Target: PqqD family protein from Ilumatobacteraceae bacterium (possibly a single domain of it)

Target sequence: MTAERRLPATMPRKRDQVMVAEFDTELVVLVPEHRQAHHLDDGLSLVLDSCDGETPTAQIVTEVTDGTGETVRDVERWLAGSIEVLHNLNMLEADAAWTSAD

Starting binder sequence: NLFRRKLEEYERVAADGSLSRKEMIRQLKAIGREAVDVLKANPNQPPEDVARLIEYQQEFDAEYGKEVYGDLTLGQRVIRNMRENGFPSNR

Predicted complex (target, then binder):
Amino acid sequence: MTAERRLPATMPRKRDQVMVAEFDTELVVLVPEHRQAHHLDDGLSLVLDSCDGETPTAQIVTEVTDGTGETVRDVERWLAGSIEVLHNLNMLEADAAWTSAD
Amino acid sequence: NLFRRKLEEYERVAADGSLSRKEMIRQLKAIGREAVDVLKANPNQPPEDVARLIEYQQEFDAEYGKEVYGDLTLGQRVIRNMRENGFPSNR
């Protein structure tokens, strides 16, 4: 059984060792353990750029809903899913709340 | 190696003292995009070359970012694109 993804209260923190550069609205990311670059679409790029370990996730949800007109529920699910993707790519510092979900 | 040749082209243009600021921005953006396209087609480039591209773009943003992006943050530009092109879960 897969538990429903939980949105953490605060954006996770990007690892300091990860190198990032913006091309248009997309990021190119180099993770030191990987042998290849990662190219992020604009949505994932927004999320990684917001991963400062301090910004409330509710603030991100509000900015996106206000700017796009999407529902809060859809934006929350998208944000939680995006954080999971970045975590699985080893771009984020470990967060006990996220990694112990379930 | 096409990716490394794009990096070398970037270096040559960045060092060209005869280019106007507007033309420098235009050419460096174009070469950077081309390098990213090569990288997307073949992600297994040497990590040191990828690091060079990232560093070049970070320097570009530090020097020209206000001229290129104005007052909009990356997130604001992405939100604008989502409004125009659709939210990712709906694309």

All structures and outcomes here are computational predictions, and real binding may differ.

## Candidate 1

The starting binder is the first template, the best design so far. How do its mutations K40→L and Q57→D fare?

Prediction: A large loss. L40 still touches target H39, and D57 keeps glutamine's contacts with target A21, F23 and the E22 backbone. However, binder I54 loses target V28, and binder Y69 loses E22. A negative charge beside E22 may be unfavorable, though neither mutation is tested alone.

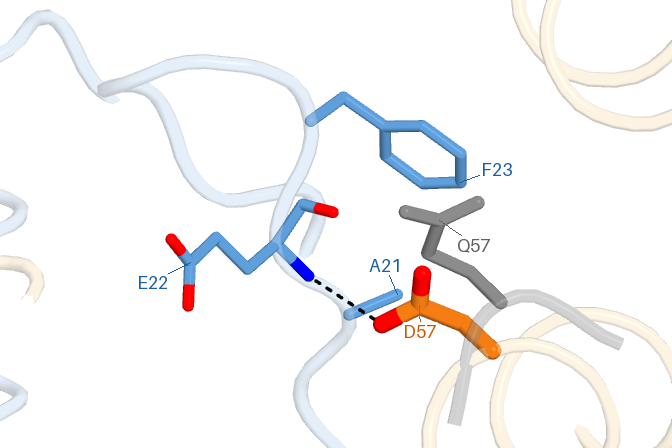
Q57→D beside target A21, E22 and F23, with the old side chain gray, the new one orange and target residues blue. Here and below, any dashes link polar atoms that lie close in one sampled model; the discussion ignores those that don't recur across predictions.

## Candidate 2

What does N90→Y do in the binder's terminal loop?

Prediction: Essentially no change. The hydrogen bond to target E70 disappears, as does binder R91's salt bridge to target D42, and tyrosine finds no lasting partner. Both links seem dispensable.

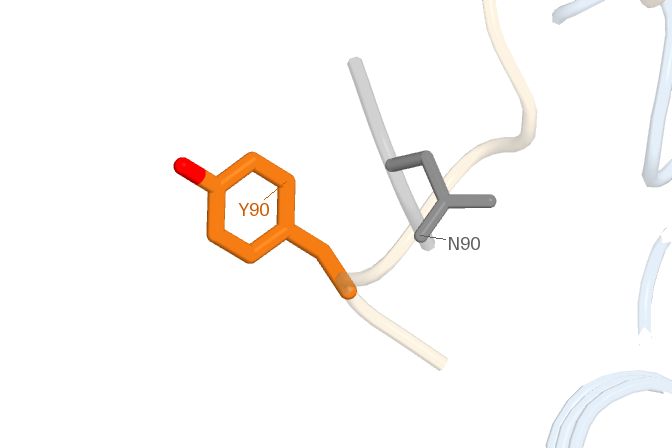
N90→Y, with the old binder overlaid on the new pose and no target residue near enough to draw.

## Candidate 3

How does P88→L affect the same loop?

Prediction: It ties with the template. Leucine keeps proline's contact with target W78 and adds E70 and D74, perhaps offset by the loss of binder N81's hydrogen bond to target T25 and R91's salt bridge.

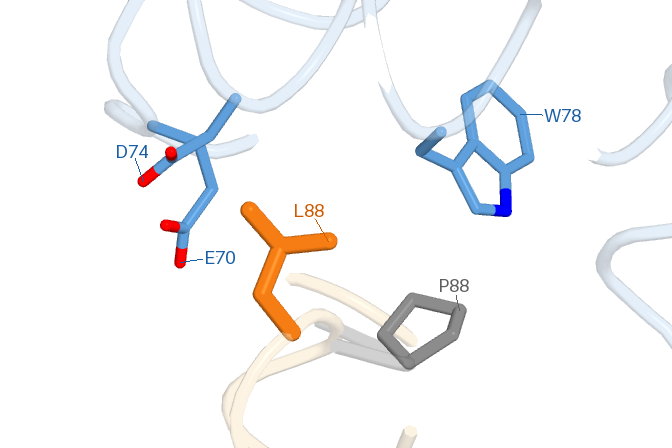
P88→L with target E70, D74 and W78.

## Candidate 4

What follows from E55→P, L74→Y and G75→D together?

Prediction: The candidate underperforms in silico. Proline loses target M19 and may strain helix 3. In helix 4, Y74 gives up target L27 but hydrogen-bonds to the T25 backbone. D75 reaches target L46 while bringing negative charge near D49 and E63. Any of the three could be responsible.

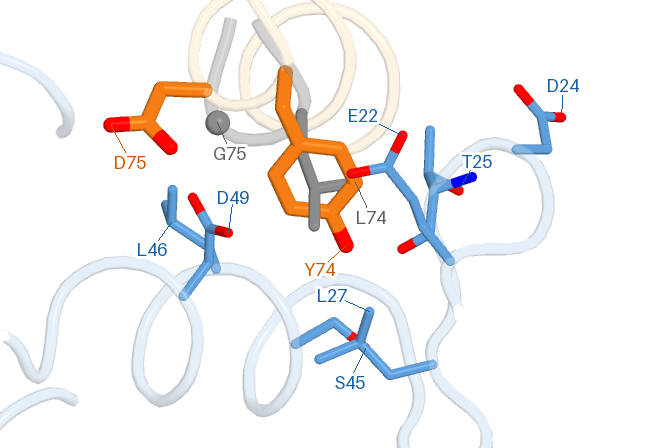
L74→Y and G75→D among target E22, D24, T25, L27, S45, L46 and D49.

## Candidate 5

How does helix 2 respond to G32→R?

Prediction: A loss. Arginine rests against target F23, which glycine only grazes. The added contact does not explain the result, but a long, charged side chain may suit this aromatic surface poorly.

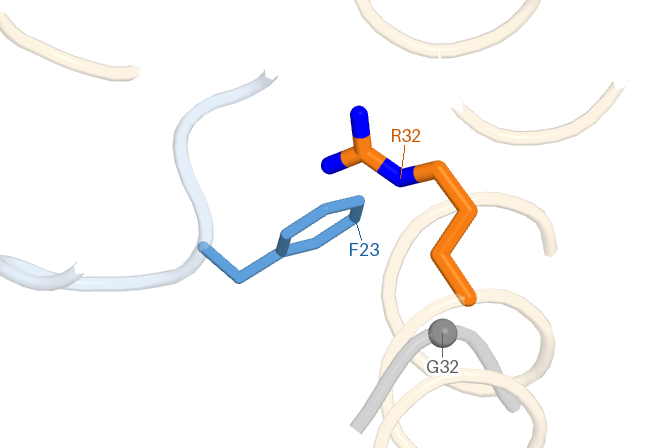
G32→R next to target F23.

## Candidate 6

What is the effect of K40→F, V78→T and R91→H?

Prediction: Little difference. F40 extends from target H39 to V28, A37 and H38. T78 keeps target D42 and L46 but loses T25, while H91 forfeits the D42 salt bridge. Gains and losses may cancel.

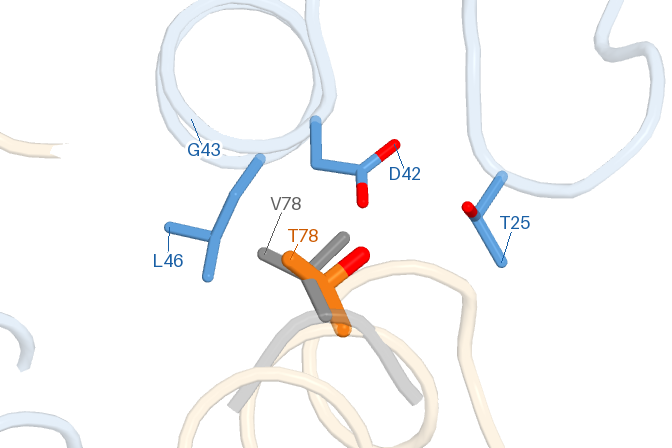
V78→T with target T25, D42, G43 and L46.

## Candidate 7

What happens with P88→W?

Prediction: Performance stays level. Tryptophan retains target W78 and hydrogen-bonds to E70, but binder M82 loses W78 and binder F87 trades target V75 for V64. The bulk appears to rearrange packing without improving it.

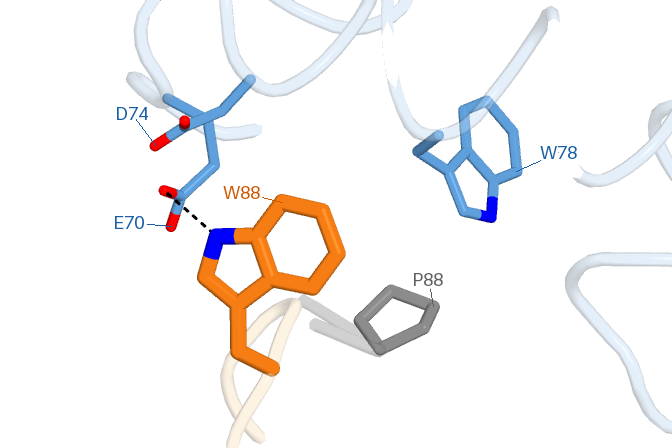
P88→W near target E70, D74 and W78.

## Candidate 8

How do R77→K, F87→M and P88→E compare with the template?

Prediction: They underperform in silico. K77 preserves the salt bridge to target E22. M87 loses phenylalanine's packing against target V75 and W78, only brushing T68 and E70, and E88 leaves W78 too. The loop's lost hydrophobic contacts are a plausible cause.

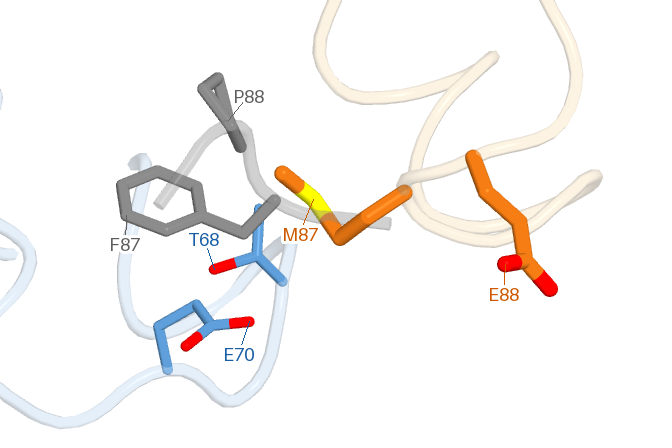
F87→M and P88→E near target T68 and E70, with the old binder overlaid on the new pose.

## Candidate 9

What comes of G32→A?

Prediction: A gain, making this the new template. Alanine's methyl group settles against target F23, and alanine generally favors helices more than glycine does. Since arginine also reaches F23 yet underperforms, a small nonpolar group seems the better fit.

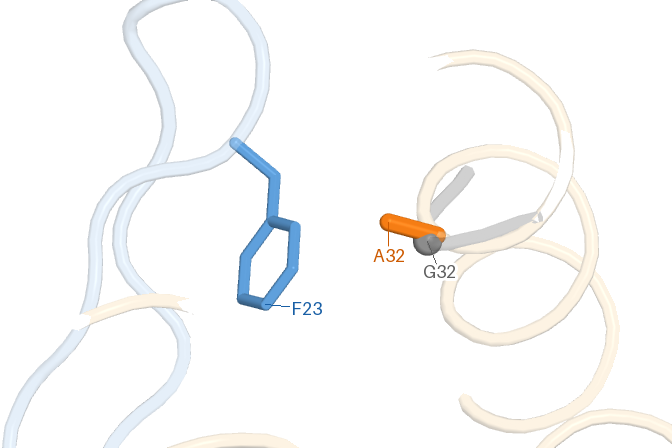
G32→A next to target F23.

## Candidate 10

Where does F87→L leave the design?

Prediction: It underperforms in silico. Leucine keeps target E70 and W78 but exchanges nonpolar V75 for D74. A broad aromatic ring probably covers this patch better.

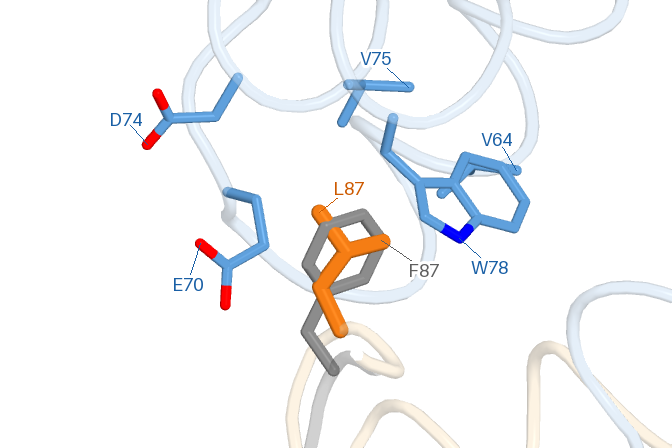
F87→L among target V64, E70, D74, V75 and W78.

## Candidate 11

What do I54→M and I79→L do together?

Prediction: A large loss. M54 keeps target M19, V20, A21 and V28 and adds L30, while L79 keeps target L46, E63 and V64 but loses G67. Binder E55 and Q57 also lose target M19 and A21, respectively. Such modest shifts hardly explain the drop, though one or both sites may need isoleucine's branched shape.

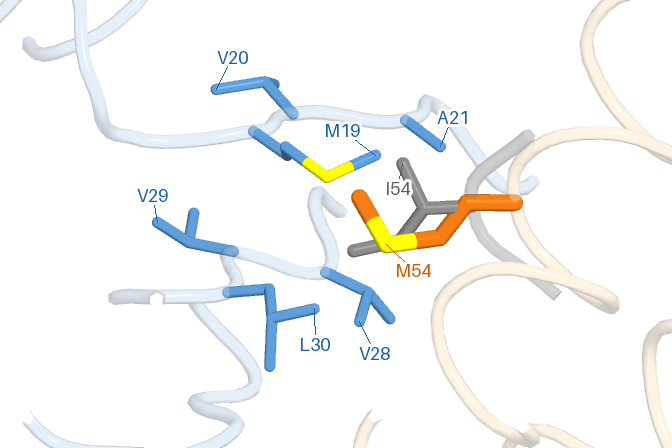
I54→M against target M19, V20, A21, V28, V29 and L30.

## Candidate 12

How does the pair K40→E and D61→N perform?

Prediction: It outperforms the template in silico and replaces it. E40 touches target H39 as lysine does. In helix 3, N61 removes a negative charge near target E22 and hydrogen-bonds to its backbone, while binder Y69 gains a hydrogen bond to the target's D24 backbone. Relieved repulsion is a likely explanation, though D61→N is not isolated.

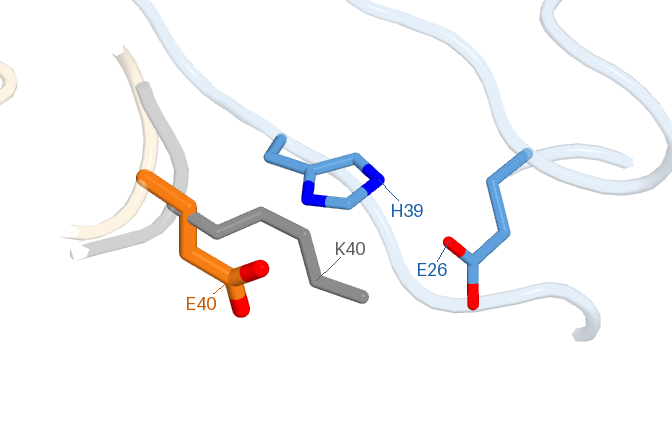
K40→E near target E26 and H39.

## Candidate 13

What does E40→Q change?

Prediction: Nothing appreciable. Glutamine maintains the contact with target H39, suggesting that the negative charge contributes little here.

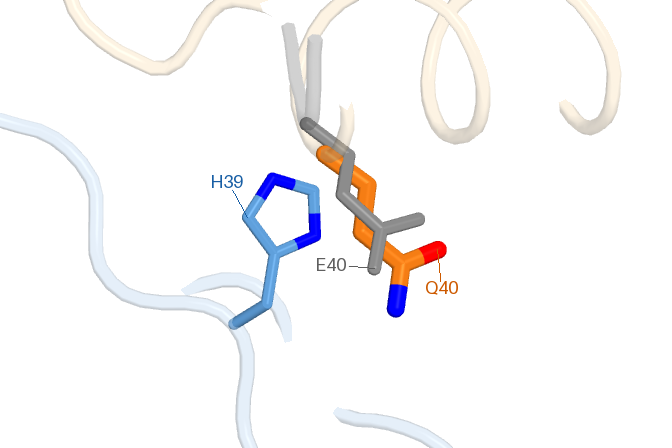
E40→Q beside target H39.

## Candidate 14

What results from P88→G?

Prediction: A loss. Glycine gives up target W78 and may loosen the loop. Proline, leucine and tryptophan all touch W78 and perform alike, so that contact seems to matter more than the exact side chain.

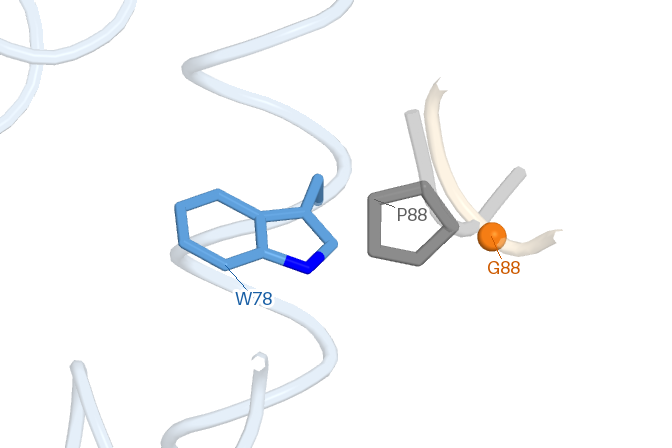
P88→G with target W78.

## Candidate 15

How does E55→A fare in helix 3?

Prediction: It is on a par with the template. Alanine no longer reaches target M19, so glutamate's contact there appears expendable.

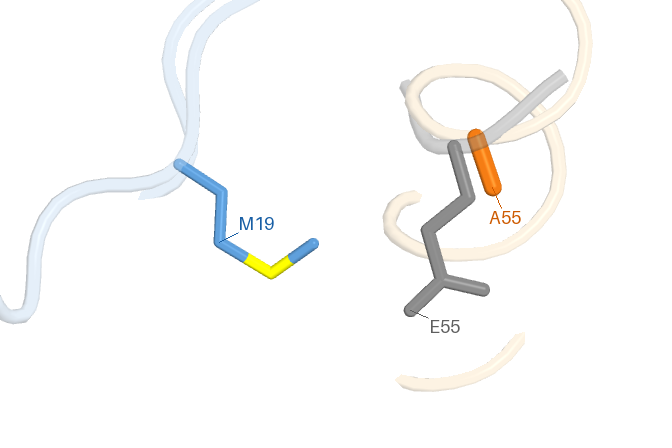
E55→A near target M19.

## Candidate 16

What is the outcome of M24→Q, E40→K and G75→L?

Prediction: The candidate outperforms in silico and becomes the template. Binder position 24 makes no lasting target contact either way, and the restored K40 still touches target H39. L75 lies against target L46, which glycine scarcely reaches, although binder I79 loses L46 and binder L74 loses target S45. The new hydrophobic contact may drive the gain, but it is not tested alone.

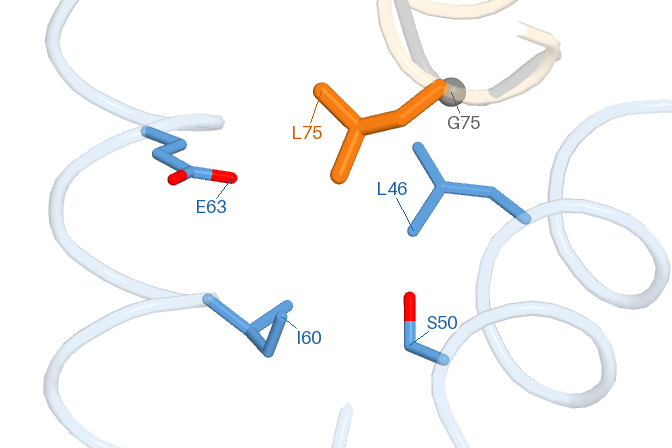
G75→L among target L46, S50, I60 and E63.

## The resulting design

Candidate 16 is the best overall, a large predicted gain over the start with a confidently modelled interface. It carries M24→Q, G32→A, D61→N and G75→L.

Final sequence: NLFRRKLEEYERVAADGSLSRKEQIRQLKAIAREAVDVLKANPNQPPEDVARLIEYQQEFNAEYGKEVYGDLTLLQRVIRNMRENGFPSNR

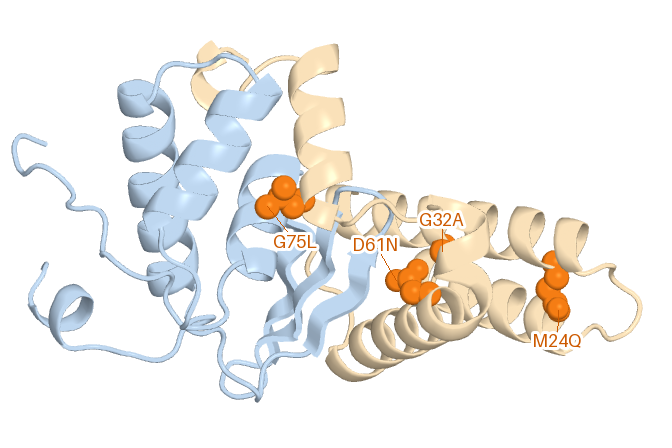
The final complex, with the target pale blue, the binder pale orange and side chains that differ from the start as orange spheres.

## What the predictions favor

On the target's strands, the predictions favor nonpolar packing: a small alanine at binder position 32 against F23, with binder V36, V50 and I54 covering the surface around target V28 and L30. Neutral amides at binder positions 57 and 61 hydrogen-bond to the target's E22 backbone, and binder R77 pairs with the acidic E22 and D24.

On the target's helices, they favor binder L75 against L46 and binder I79 against V64 and G67. The binder's loop does best with aromatic F87 against target V75 and W78, and a side chain at position 88 that also reaches W78. Binder positions 40, 55, 90 and 91 appear more tolerant.

Mutations to avoid are arginine at binder position 32, leucine at 87 and glycine at 88. Evidence from combined mutations also argues against acidic residues near target E22, D49 or E63, proline within helix 3, and replacing I54 and I79 together.